Interviewer: The target is a PepSY domain-containing protein from Hyphomicrobiaceae, or possibly one domain of it: MPDARAQAPLQVTAAQASEDETPADIIAVQIRKQGYECTNPKSAKRDPEASKPDLPVWILTCENATYRVRLVGNMADHVEKL

The starting nanobody, numbered sequentially along its chain, is: QVQLQESGGGLVQAGGSLRLSCAVSGSLSSIDDVGWYRQAPGKQREFVASIDSGGSTQYRDSVKGRFTISRDNAKNTVYLQMNSLKPEDTAVYYCNADKPIRSERNDFDYYWGQGTQVTVSS

Designer: Nothing here is measured; all structures and effects on binding are computed predictions.

Interviewer: What happens on changing the binder's aspartate 98 to isoleucine?

Designer: Predicted binding is far weaker. Asp98, in CDR3, forms a salt bridge with the target's helical Lys33. Isoleucine cannot pair with that charge, which probably explains why no reliable bound arrangement emerges.

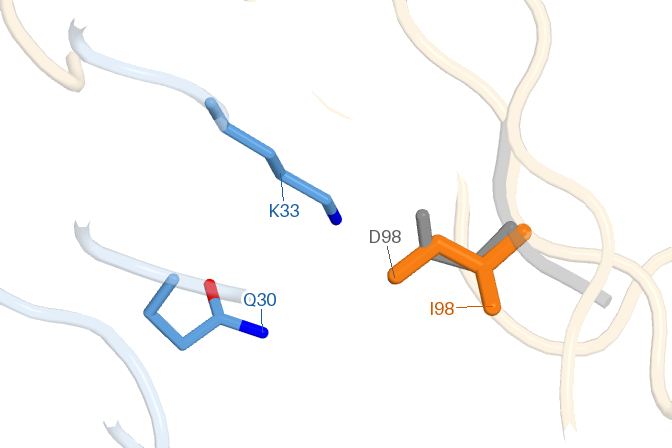
Aspartate 98 to isoleucine, overlaid on the earlier pose near Gln30 and Lys33, with the old side chain gray, the new orange and target residues blue. Only one of the repeated predictions is pictured each time, with dashes for its possible hydrogen bonds; the text follows the consensus of the predictions, so the two can differ.

Interviewer: And serine 50 to lysine, in CDR2?

Designer: Computed binding holds about level. The pose shifts, but both side chains rest against Met75 on a target strand, whose nonpolar side chain offers lysine no charge to pair with.

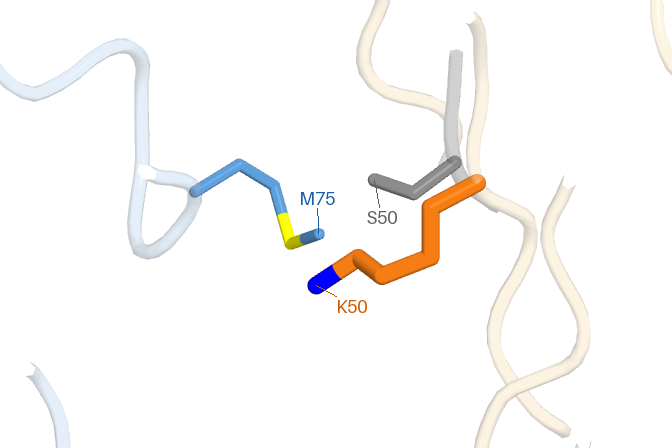
Serine 50 to lysine, beside the target's Met75.

Interviewer: What about glutamine 58 to leucine, also in CDR2?

Designer: Predicted affinity is essentially unchanged. Despite a shifted pose, leucine meets the target's Gly73 and Met75 as glutamine does, so extra hydrophobicity apparently adds little. The starting sequence remains the working design.

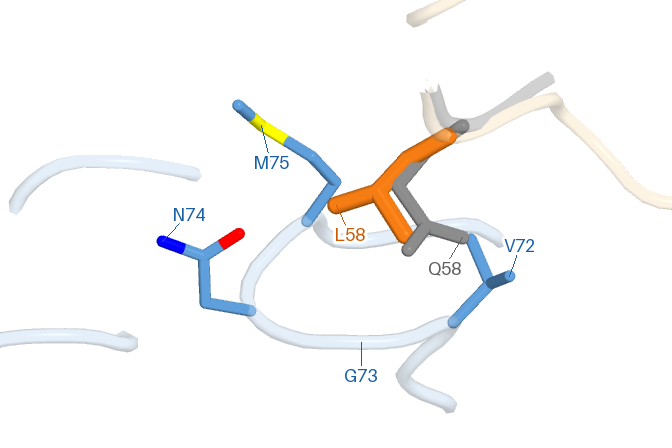
Glutamine 58 to leucine, with target residues Val72 through Met75.

Interviewer: Suppose we pair isoleucine 101 to tyrosine with tyrosine 110 to serine.

Designer: This CDR3 pair is predicted to improve binding, and becomes the working design. Ile101 only grazes the target's Glu21, while Tyr110 lies against its Val29 and Lys33. Neither replacement keeps a steady contact, and the pose moves. These contacts don't explain the gain, and neither substitution can take the credit alone.

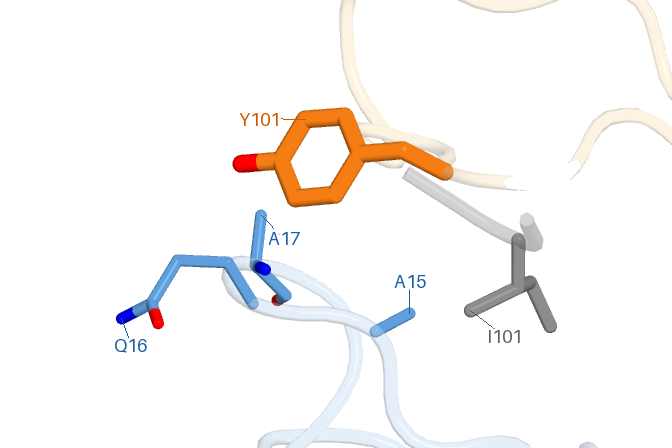
Isoleucine 101 to tyrosine near the target's Ala15, Gln16 and Ala17, with the old binder overlaid on the new pose.

Interviewer: How about asparagine 96 to proline with arginine 102 to aspartate?

Designer: Computed binding goes down sharply, and no dependable pose is found. In CDR3, Asn96 hydrogen-bonds to the target's Lys33, and Arg102 brushes its Ser18. Proline removes that bonding group and constrains the backbone, while aspartate reverses a charge. Either could contribute.

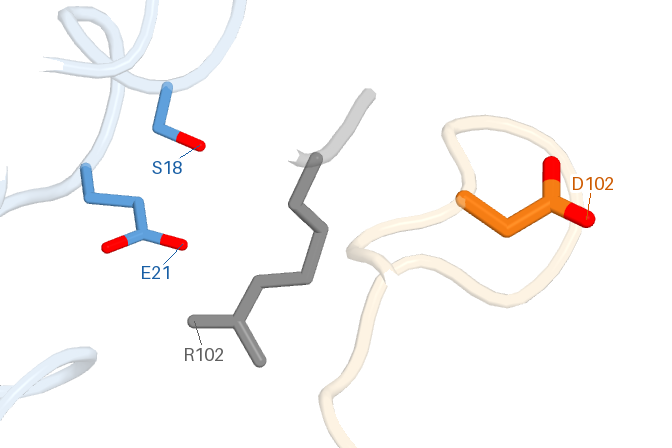
Arginine 102 to aspartate, overlaid on the earlier pose near the target's Ser18 and Glu21.

Interviewer: What does glutamate 104 to asparagine do?

Designer: Predicted binding stays about the same. Neither residue at this CDR3 position holds a steady contact. As the pose adjusts, the binder's Gln58 meets Met75, Asn96 settles against Lys33, and Arg105 forms a salt bridge with the target's Asp25, without a net benefit.

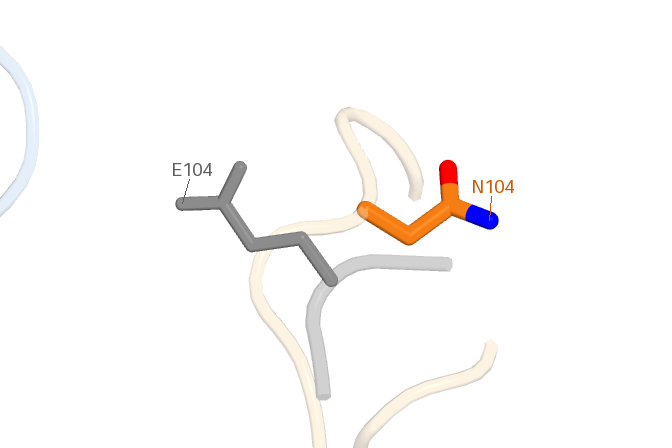
Glutamate 104 to asparagine, with the old binder overlaid on the new pose.

Interviewer: And arginine 102 to histidine?

Designer: Predicted affinity hardly moves. Histidine loses arginine's glancing contact with the target's Ser18, suggesting that contact matters little.

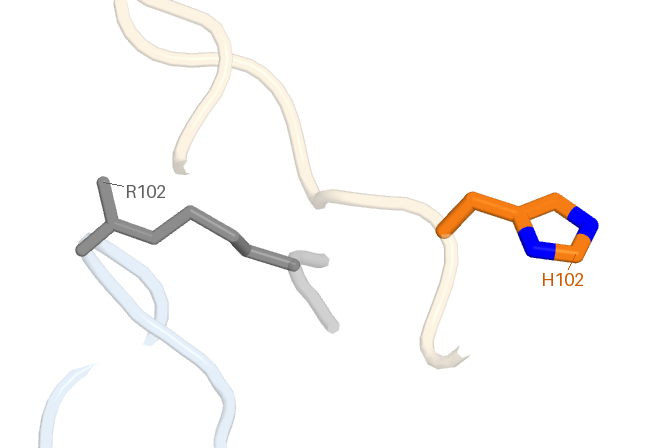
Arginine 102 to histidine, with the old binder overlaid on the new pose.

Interviewer: What of aspartate 98 to asparagine together with glutamate 104 to arginine?

Designer: This mutant is expected to be a weaker binder. Asn98 offers the target's Lys33 a hydrogen bond in place of a salt bridge, and in the shifted pose Arg104 only skims the target's Glu19 and Asp20. Losing the charge pair is a plausible cause, though this mutant cannot separate the substitutions.

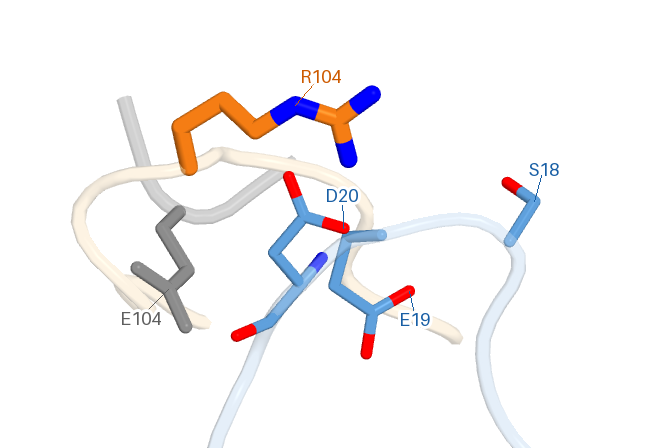
Glutamate 104 to arginine near the target's Ser18, Glu19 and Asp20, with the old binder overlaid on the new pose.

Interviewer: How does serine 103 to glycine fare?

Designer: Computed binding is much as before. Neither residue steadily engages the target from this CDR3 position. The pose moves and the binder's Arg105 pairs with the target's Asp25, again to no clear advantage.

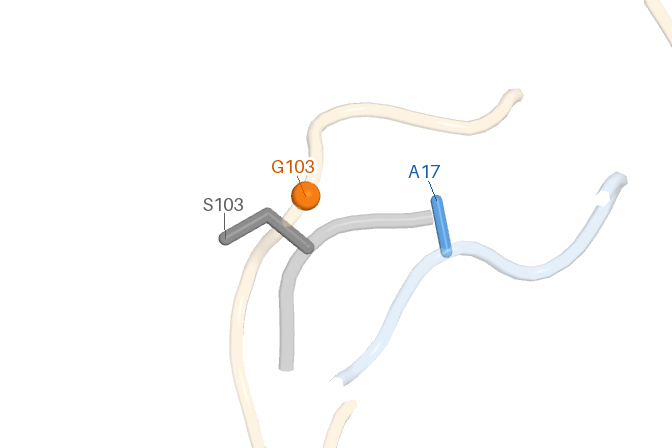
Serine 103 to glycine, near the target's Ala17.

Interviewer: And serine 50 to arginine?

Designer: That is predicted to impair binding. Arginine still lies against the target's Met75, but the pose shifts and the binder's Gln58 loses contact with the target's Val72. Since lysine is tolerated, arginine's broad tip seems a likelier problem than charge alone.

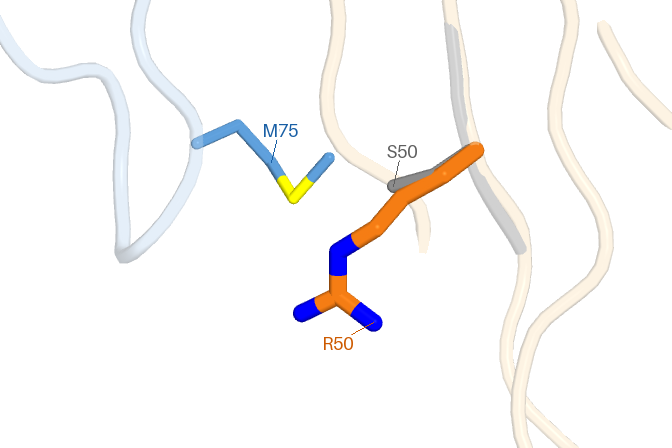
Serine 50 to arginine beside the target's Met75, with the old binder overlaid on the new pose.

Interviewer: What about serine 110 to leucine?

Designer: Predicted affinity decreases. Serine has no steady contact, and leucine just reaches the target's Lys33 in an altered pose. Bulk beside that lysine may be unhelpful, which would also fit the gain when Tyr110 is replaced.

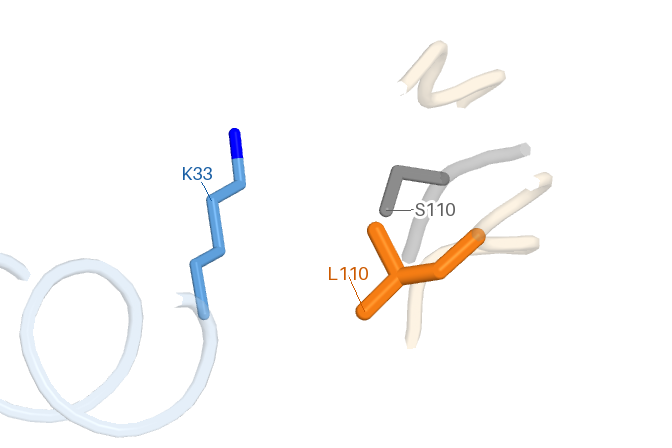
Serine 110 to leucine, near the target's Lys33.

Interviewer: Take tyrosine 59 to methionine with glutamate 104 to histidine.

Designer: Predicted binding is about equal to the working design's. In CDR2, methionine grazes the target's Val72 just as tyrosine does. The pose shifts, His104 comes against the target's Asp25, and Gln58 against its Met75, but these additions bring no evident gain.

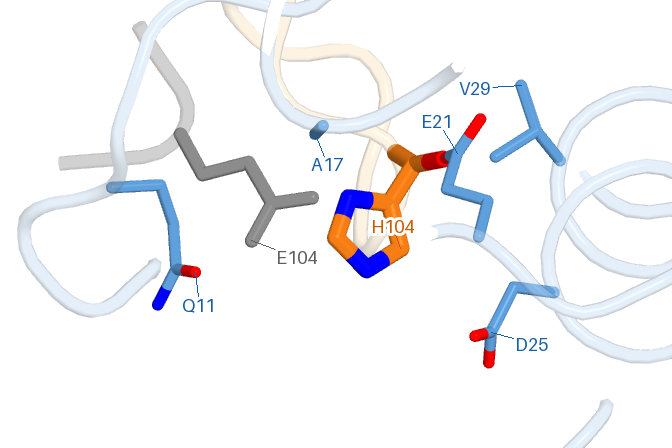
Glutamate 104 to histidine near target residues including Glu21, Asp25 and Val29, with the old binder overlaid on the new pose.

Interviewer: What comes of serine 50 to asparagine?

Designer: Predicted affinity increases greatly, making this the working design. Asparagine keeps serine's contact with the target's Met75, and the binder's Gln58 joins it as the pose adjusts. A compact amide may fit here better than serine, lysine or arginine. Gln58 also gains that contact in neutral mutants, though, so contacts alone don't explain so large an effect.

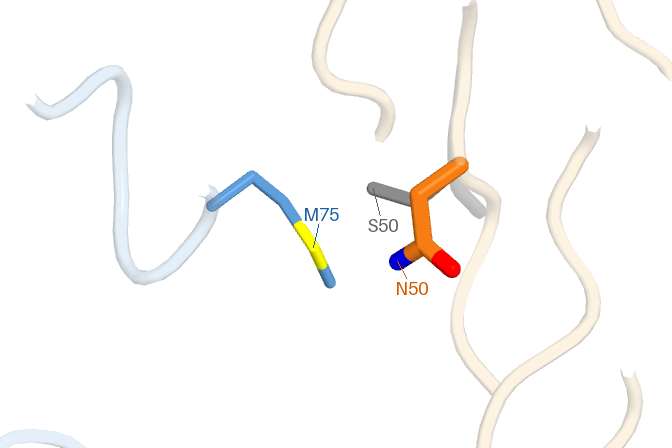
Serine 50 to asparagine, beside the target's Met75.

Interviewer: And asparagine 96 to glycine with serine 110 to glycine?

Designer: Predicted binding is much weaker. Asn96's hydrogen bond to the target's Lys33 disappears, as does the light touch Ser110 now makes there, and the pose changes. Two glycines may also loosen CDR3, but their separate effects are unresolved here.

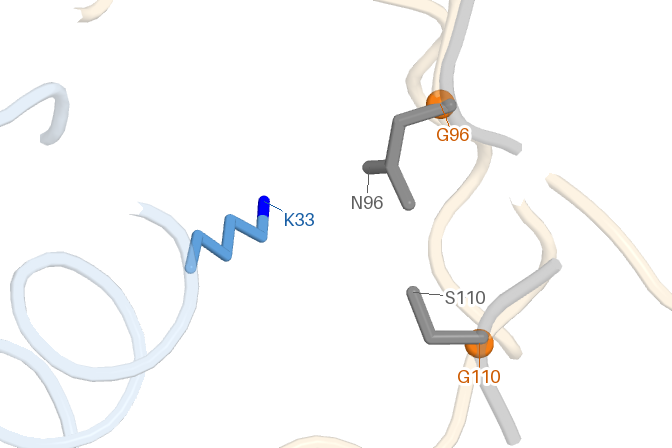
Asparagine 96 to glycine and serine 110 to glycine, around the target's Lys33.

Interviewer: What does glutamate 104 to arginine do by itself?

Designer: Computed binding goes up, and the working design takes on this substitution. Neither side chain has a steady contact, but the pose shifts and the binder's Asn96 nestles against Lys33. Positive charge may suit the target's nearby acidic residues, whereas merely removing the negative charge with asparagine makes no difference. The result also points to Asn98 as the liability in the earlier pair, although the backgrounds differ.

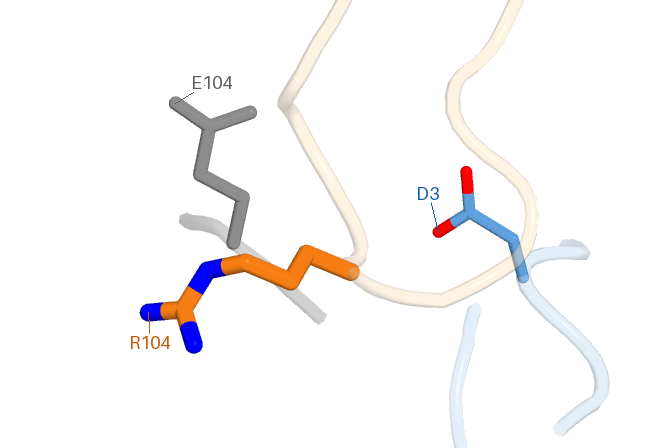
Glutamate 104 to arginine, near the target's Asp3.

Interviewer: And asparagine 96 to glycine alone?

Designer: This mutant is expected to be a far weaker binder. Glycine loses both the hydrogen bond and the packing against the target's Lys33. The pose moves, and the binder's framework Phe47 loses its backbone hydrogen bond to the target's Gln34. Asn96 therefore seems to help seat the binder on this helix.

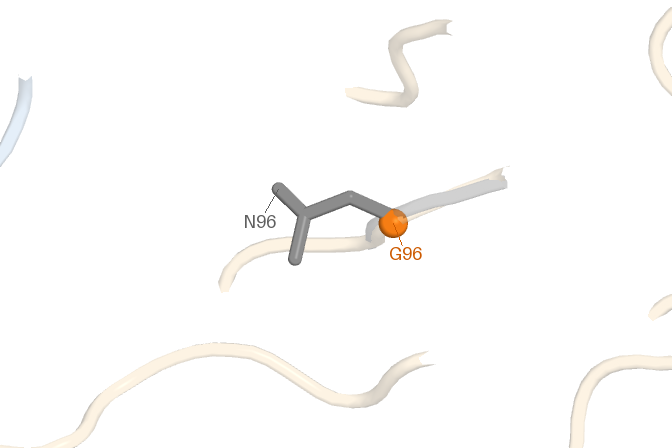
Asparagine 96 to glycine, with the old binder overlaid on the new pose.

Interviewer: What about the binder's aspartate 33 to proline, in CDR1?

Designer: Predicted affinity decreases steeply. Asp33 only brushes the target's Met75, and proline makes no steady contact. The pose shifts, separating the binder's Gln58 from Met75 and breaking Phe47's backbone bond to Gln34. Proline's rigid ring may distort the backbone that supports the binding surface.

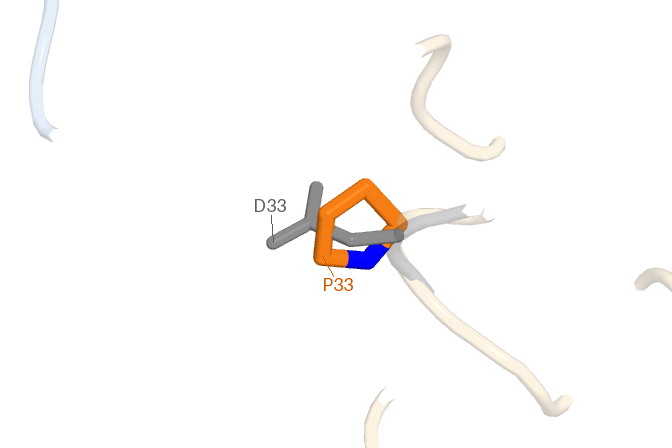
Aspartate 33 to proline, with the old binder overlaid on the new pose.

Interviewer: Which design comes out best overall?

Designer: The one combining serine 50 to asparagine, isoleucine 101 to tyrosine, glutamate 104 to arginine and tyrosine 110 to serine. Its predicted binding is far stronger than the starting nanobody's, and its interface is confidently modelled: QVQLQESGGGLVQAGGSLRLSCAVSGSLSSIDDVGWYRQAPGKQREFVANIDSGGSTQYRDSVKGRFTISRDNAKNTVYLQMNSLKPEDTAVYYCNADKPYRSRRNDFDSYWGQGTQVTVSS

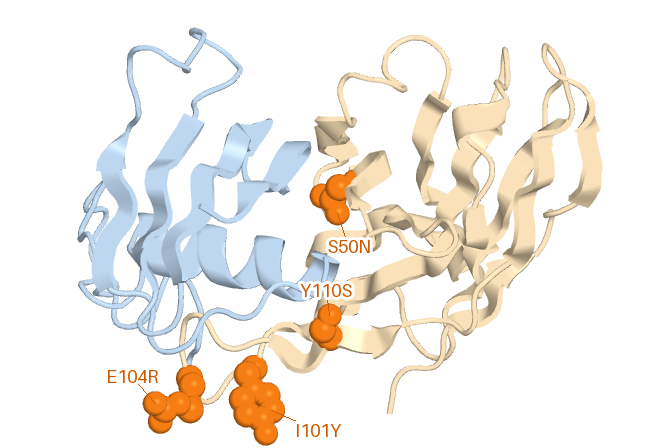
The final complex, with the target pale blue, the binder pale orange and side chains that differ from the start as orange spheres.

Interviewer: So what does this target want from a binder?

Designer: The predictions favor surrounding the target's Lys33 with a negative charge at binder position 98, a hydrogen-bonding asparagine at 96, and the aromatic framework residues Tyr37 and Trp112. Around the target's Met75, they favor compact Asn50 alongside Phe47 and Gln58, where leucine is also tolerated.

The framework supplies further contacts, though these positions are untested. The binder's Tyr37, Gln44, Arg45 and Phe47 engage the target's Gln34, while Arg60 and Asp61 hydrogen-bond with its Asp77. In CDR3, the predictions favor Arg104, plus Tyr101 and Ser110 as a pair, and Arg105 forms a salt bridge with the target's Asp20.

They argue against removing the binder's charge at 98 or amide at 96, and against arginine at 50, leucine at 110 or proline at 33. Extra contacts along CDR3 do not by themselves mean stronger predicted binding.